Interviewer: The target is a DUF7793 domain-containing protein, or possibly one domain of it: MIATYKSYENQNARYWIHEGILFFEYKSKTVIDLEVAMRVVADRISLQNERLLPVFCDIRGVVSTDKAGRDYLAKAGSLLAVAVALLGNENISKTISTFYLEINKPSVPTQVFAVEQEAIHYLKGFL

The starting design is a 65-residue minibinder: NDDDVNYTDDLRRRAVELGQEMLALGAAGEEQVDEIFEAELDANFTEAQKRFVRKVYIVMSLLAQ

Predicted complex (target, then binder):
């Protein structure tokens, strides 16, 4: 597979494609409301150009969400994602893996990691 | 600061349980879910623990996609 490196940035996130994986990183101190949720999904879909890709999402910059933003992401957030890897800190990743993901299964294969290279390794299984 | 938090299994489980309750309330149409969440944090957690519990809730919300 030939990966084309692309880079795009809006006010809330930075995106790039590398080796068939879409990378998505929220900027520091991001509050996810409806406008932000709609923007980040639309820009990701546009960059993916109708391709189903594994998605890496660094969520460490998110400090707050509201109901409208959460509702929108629940509806549209996984469009064109074949699998998702979220990057959080160690305590968050352990908590989610141990106490949440065993009971609640996301709509696409999804895991939470504290180490970027482990998240990328997981996503490579979906290429 | 987060270095003062003791991340016991009890704290982790409580964080997930509260987050699940809030996601369920929001899905049932509760418009004041965020106010309810903050009231629960204020009543039951230290300031350092609140940051952890908020982050757990954010991540659970993003996983609900």
């Amino acid at each position: 597979m030939i990966a084309t490196y692309k880079s795009y940035e809006n006010q809330n996130a930075r995106y790039w494609i590398h080796e068939g994986i879409l990378f998505f990183e929220y900027k520091s101190k991001t509050v996810i409301d409806l406008e932000v949720a709609m923007r980040v999904v639309a820009d990701r879909i546009s960059l993916q150009n109708e391709r189903l890709l594994p998605v890496f999402c660094d969520i460490r910059g998110v400090v707050s969400t509201d109901k409208a933003g959460r509702d929108y992401l629940a509806k549209a957030g996984s469009l064109l994602a074949v699998a998702v890897a979220l990057l959080g800190n160690e305590n968050i990743s352990k908590t989610i893996s141990t106490f949440y993901l065993e009971i609640n299964k996301p709509s696409v294969p999804t895991q939470v990691f504290a180490v970027e290279q482990e998240a990328i390794h997981y996503l490579k299984g979906f290429l | 600061n987060d270095d003062d938090v003791n991340y016991t299994d009890d704290l982790r489980r409580r964080a997930v349980e509260l987050g699940q309750e809030m996601l369920a309330l929001g899905a049932a149409g509760e418009e004041q879910v965020d106010e309810i969440f903050e009231a629960e944090l204020d009543a039951n957690f230290t300031e350092a623990q609140k940051r952890f519990v908020r982050k757990v809730y954010i991540v659970m919300s993003l996983l609900a996609q």

Where do they meet?

Designer: The binder's third helix lies against a largely hydrophobic surface that includes the target's I59, L86, I92 and I96. Its first helix meets the target's N91, T95, F99 and Y100, and its second reaches K67 and R70. All structures and outcomes here are computed predictions of the interface, not measurements.

Interviewer: Each swap goes into the best design so far, the reference. What does V33I do, in the binder's second helix?

Designer: Predicted binding stays about level. Isoleucine rests against the target's K67 just as valine does, so the extra carbon finds no new partner.

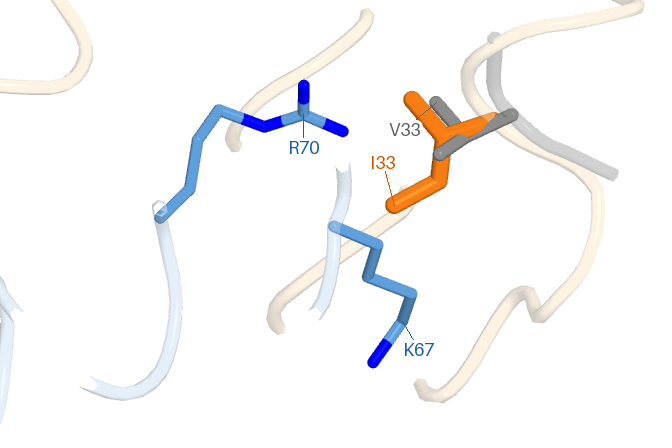
V33I beside the target's K67 and R70, with the old side chain gray, the new one orange and target residues blue. Here and below, any dashes link polar atoms that lie close in one sampled model; the text goes by what most predictions agree on, which may be fewer bonds.

Interviewer: And L23H, in the first helix?

Designer: It is neither a better nor a poorer predicted binder. Leucine only grazes the target's Y100, and histidine makes no lasting contact, so there seems little to lose.

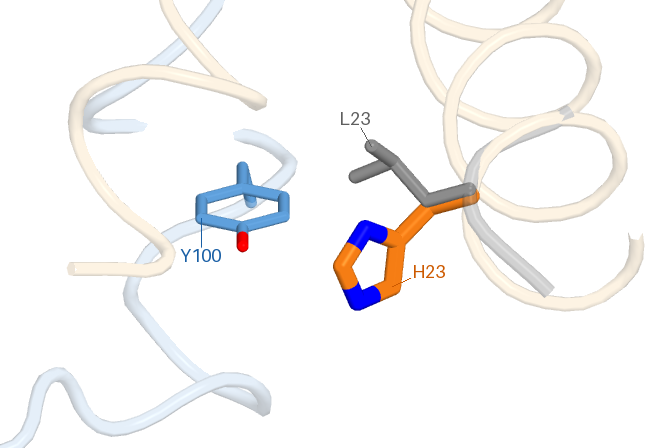
L23H with the target's Y100.

Interviewer: What about Q65V, at the binder's C-terminus?

Designer: The predicted binder is comparable. Glutamine touches the target's L73 and G77, and its backbone hydrogen-bonds to S78 and S107. Valine gives up those contacts and sits against P106 and S107.

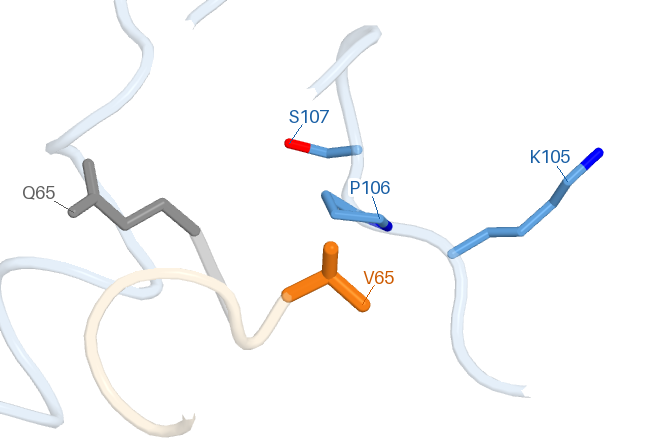
Q65V near the target's K105, P106 and S107, with the old binder overlaid on the new pose.

Interviewer: And Q65N, which keeps the amide?

Designer: Again, predicted binding hardly moves. The shorter asparagine touches the target's A74 in place of glutamine's partners. This end of the binder apparently settles in several ways at little cost.

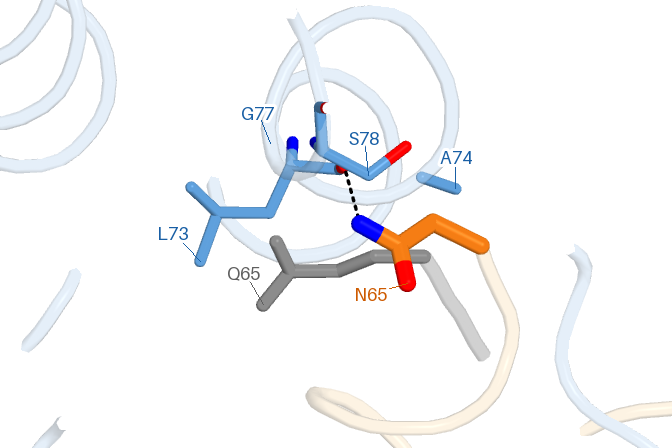
Q65N among the target's L73, A74, G77 and S78.

Interviewer: How does D34E fare, in the second helix?

Designer: As a predicted binder, it matches the reference. Glutamate preserves aspartate's hydrogen bond to the backbone of the target's K67 and its salt bridge with R70, though the binder's V33 slips off K67.

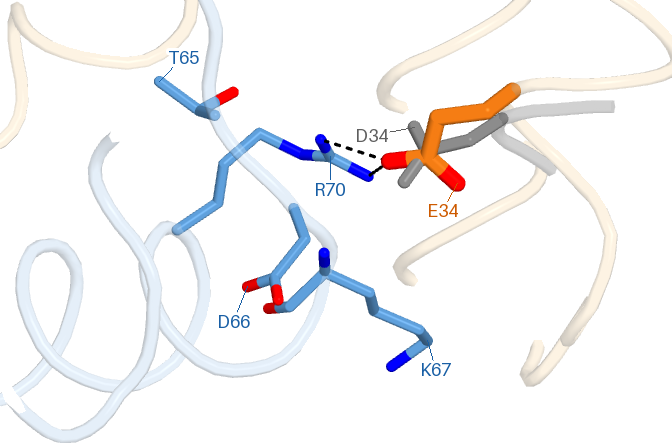
D34E with the target's T65, D66, K67 and R70.

Interviewer: What happens when E30R reverses a charge in a binder loop?

Designer: The prediction is essentially unchanged. Both side chains merely brush the target's K67, probably too loosely for charge to matter.

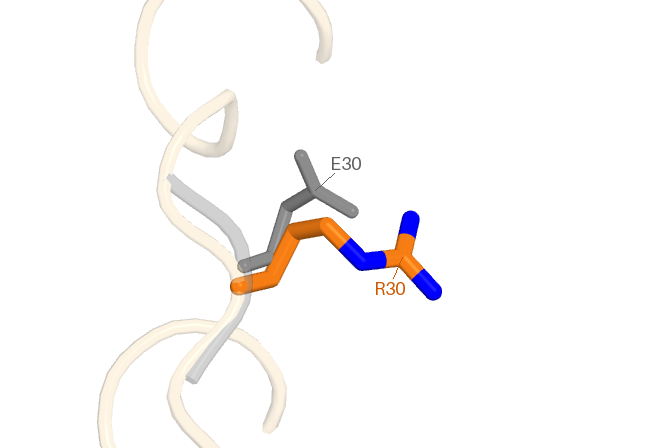
E30R, with no target residue near enough to be drawn.

Interviewer: What does M60F do in the third helix?

Designer: It gives an equivalent predicted binder. Phenylalanine keeps methionine's contact with the target's Y100 and adds I96, but the binder's L63 loses Y100 and L101. The gain and losses may cancel.

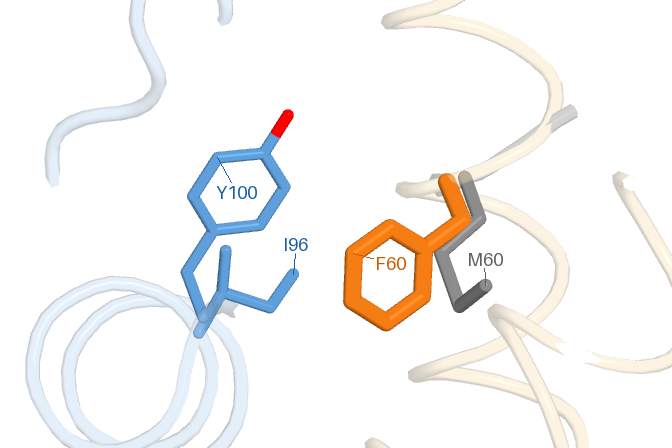
M60F next to the target's I96 and Y100.

Interviewer: And R12D, in the first helix?

Designer: Predicted binding holds roughly steady. Arginine hydrogen-bonds to the target's N91 and T95 and lies along K94, T95 and F99. Aspartate retains the T95 bond and touches T95 and F99, while several nearby binder contacts drop away. Removing a positive charge beside the target's K94 may compensate.

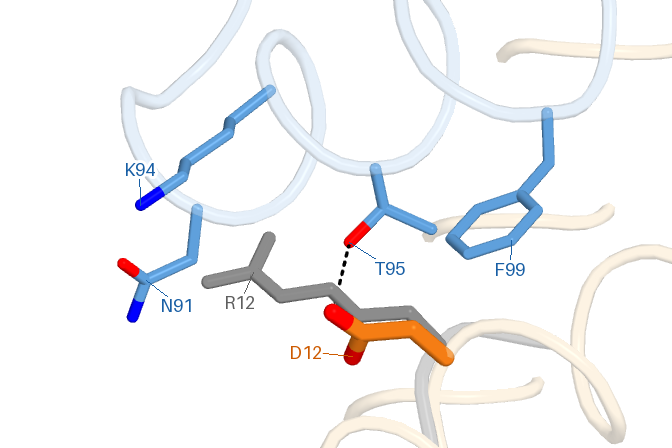
R12D with the target's N91, K94, T95 and F99.

Interviewer: Back at position 34, what about D34S?

Designer: This predicted binder is also on a par with the reference. Serine loses aspartate's bonds to the target's K67 and R70, and the binder's Y57 lets go of R70, while its S61 gains a hydrogen bond to the target's T65. The salt bridge looks dispensable.

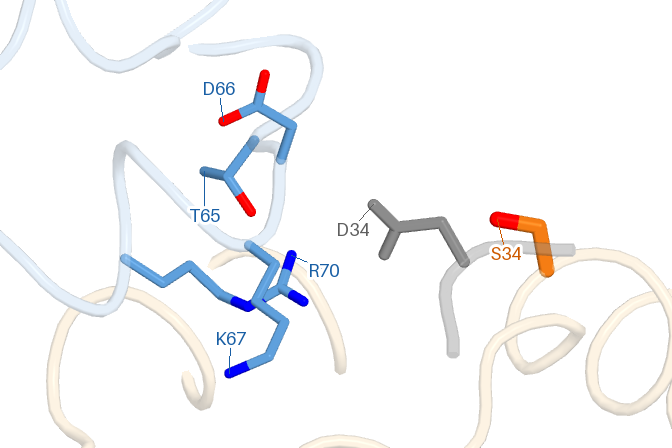
D34S near the target's T65, D66, K67 and R70.

Interviewer: What comes of R12I?

Designer: A far poorer predicted binder. The complex can't be placed reliably, so I can't say what replaces arginine's contacts. Since aspartate is tolerated, length and positive charge seem unnecessary. The position may need a polar group beside the target's N91 and T95, or may dislike isoleucine's branched shape.

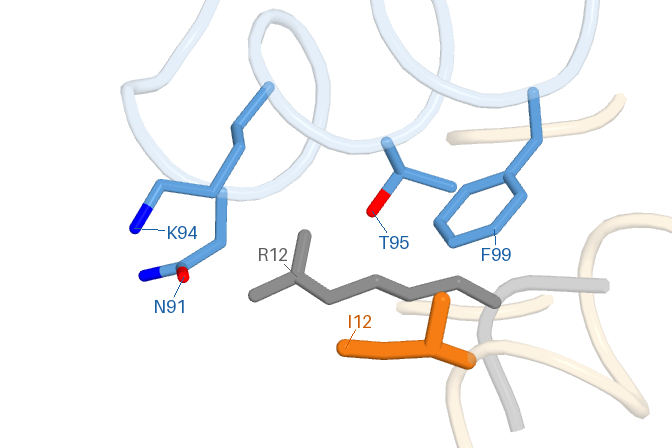
R12I with the target's N91, K94, T95 and F99.

Interviewer: How about Y57F, in the third helix?

Designer: That is a better predicted binder, and it becomes the reference. Removing the hydroxyl ends a hydrogen bond to the target's R70, but the ring still lies against that arginine. No new contact explains the gain. Perhaps the hydroxyl's bond doesn't repay the cost of taking it out of water.

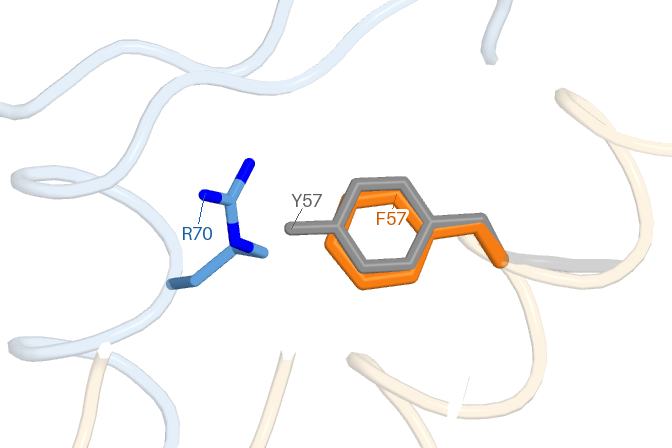
Y57F beside the target's R70.

Interviewer: With F57 in place, what does D34Y do?

Designer: It makes a poorer predicted binder, so aspartate stays. Tyrosine forms no stable contact with the target, and the binder's V33, I58 and L63 lose the target's K67, T65 and V112, respectively. Serine also gives up aspartate's bonds and gains the same bond from binder S61 to target T65, yet is tolerated in the earlier reference. I therefore suspect the ring's bulk.

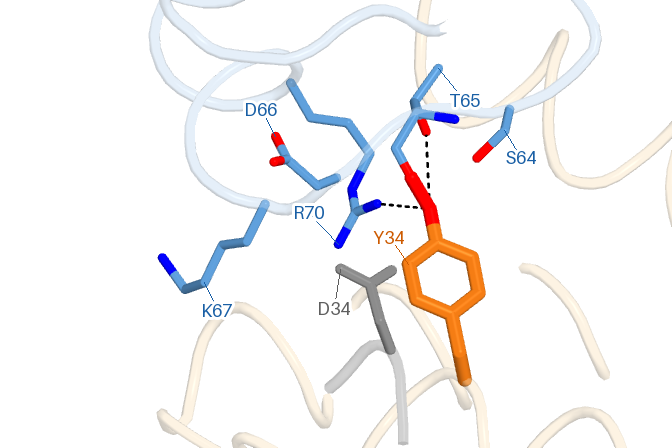
D34Y near the target's S64, T65, D66, K67 and R70.

Interviewer: And E31M, in the loop before the second helix?

Designer: Predicted binding is much the same. Methionine settles against the target's K67, which glutamate only skims, but that extra packing brings no clear benefit.

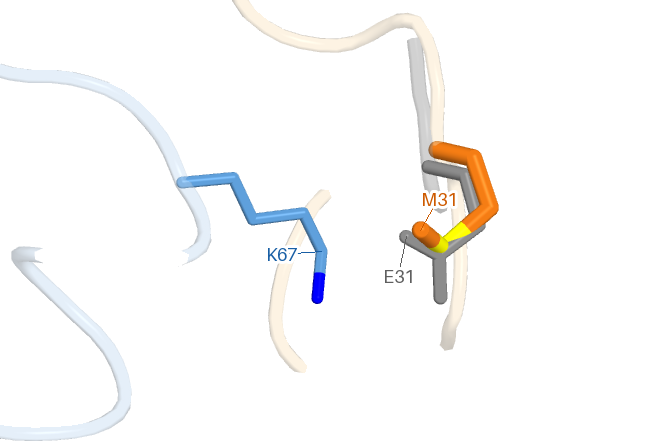
E31M with the target's K67.

Interviewer: What about G26D, in the first helix?

Designer: The design is a better predicted binder and takes over as the reference. Glycine hardly reaches the target's K67. Aspartate forms salt bridges with K67 and R70, and its backbone hydrogen-bonds to K67. Pairing with those positive charges plausibly outweighs having the target's negative D71 nearby. The binder's D34 also picks up the target's D66, while its V33 leaves K67.

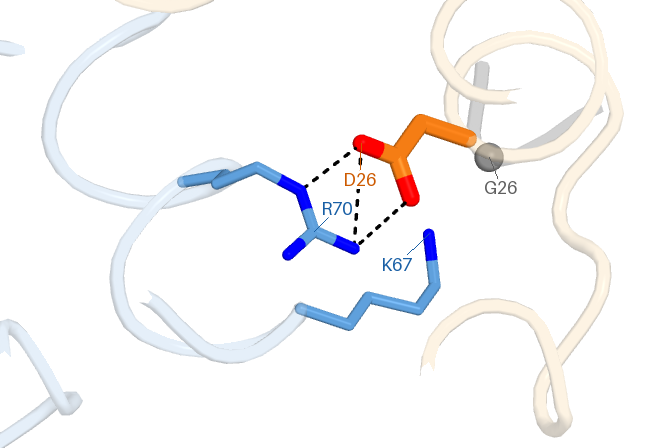
G26D with the target's K67 and R70.

Interviewer: How does R13M compare, in the same helix?

Designer: It ties, more or less, as a predicted binder. Arginine and methionine both lie against the target's F99, which suggests that the nonpolar stretch of the side chain is enough.

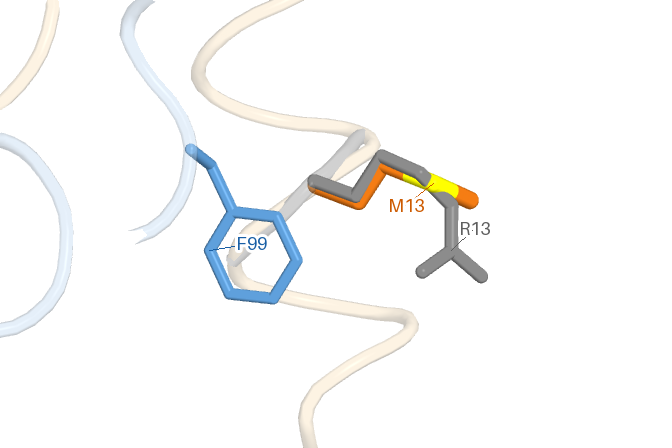
R13M beside the target's F99.

Interviewer: And S61H, in the third helix?

Designer: There is no real change in predicted binding. Histidine keeps serine's contact with the target's R70 and adds a hydrogen bond to its backbone. Meanwhile the binder's L62 trades the target's I59 for L86, and its L63 trades V112 for Q111, so the helix seems to readjust without net gain.

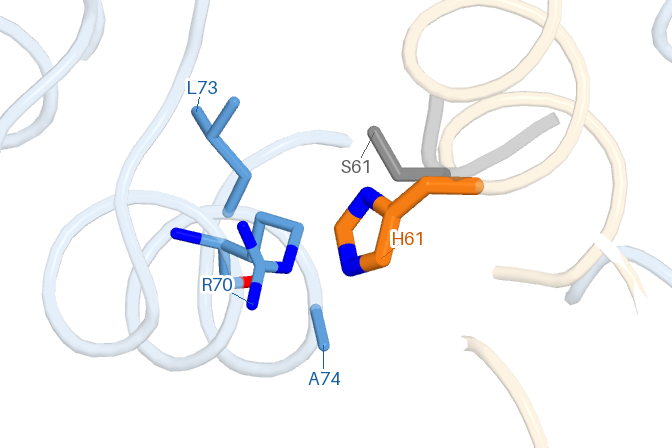
S61H among the target's R70, L73 and A74.

Interviewer: Which design comes out best overall?

Designer: The one carrying Y57F and G26D, a far better predicted binder than the start, with a confidently modelled interface: NDDDVNYTDDLRRRAVELGQEMLALDAAGEEQVDEIFEAELDANFTEAQKRFVRKVFIVMSLLAQ

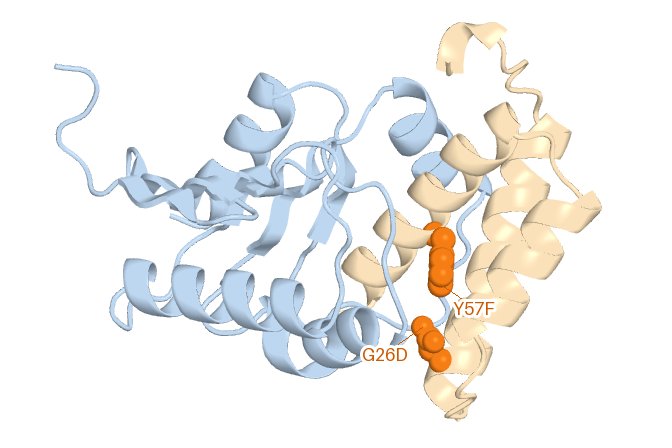
The final complex, with the target pale blue, the binder pale orange and the side chains that differ from the start as orange spheres.

Interviewer: So what does this target want from a binder?

Designer: The predictions favor a hydrophobic third helix, with binder F52, I58, V59, L62 and L63 covering the surface around the target's I59, V62, L86, I92 and I96, and K55 bonding to the backbone of the target's R60 and V62. No swap tests those positions, so their importance is inferred from contacts. The binder's V16 and M60 add nonpolar cover at the target's Y100.

At the target's K67 and R70, the predictions favor aspartate at binder position 26 and phenylalanine over tyrosine at 57. Position 34 accepts aspartate, glutamate or serine, but bulky tyrosine is best avoided. Position 12 accepts polar arginine or aspartate, while isoleucine there is the costliest swap. Binder positions 13, 23, 30, 31, 33, 60, 61 and 65 tolerate the alternatives tried, and an added contact at those positions is not enough to improve predicted binding.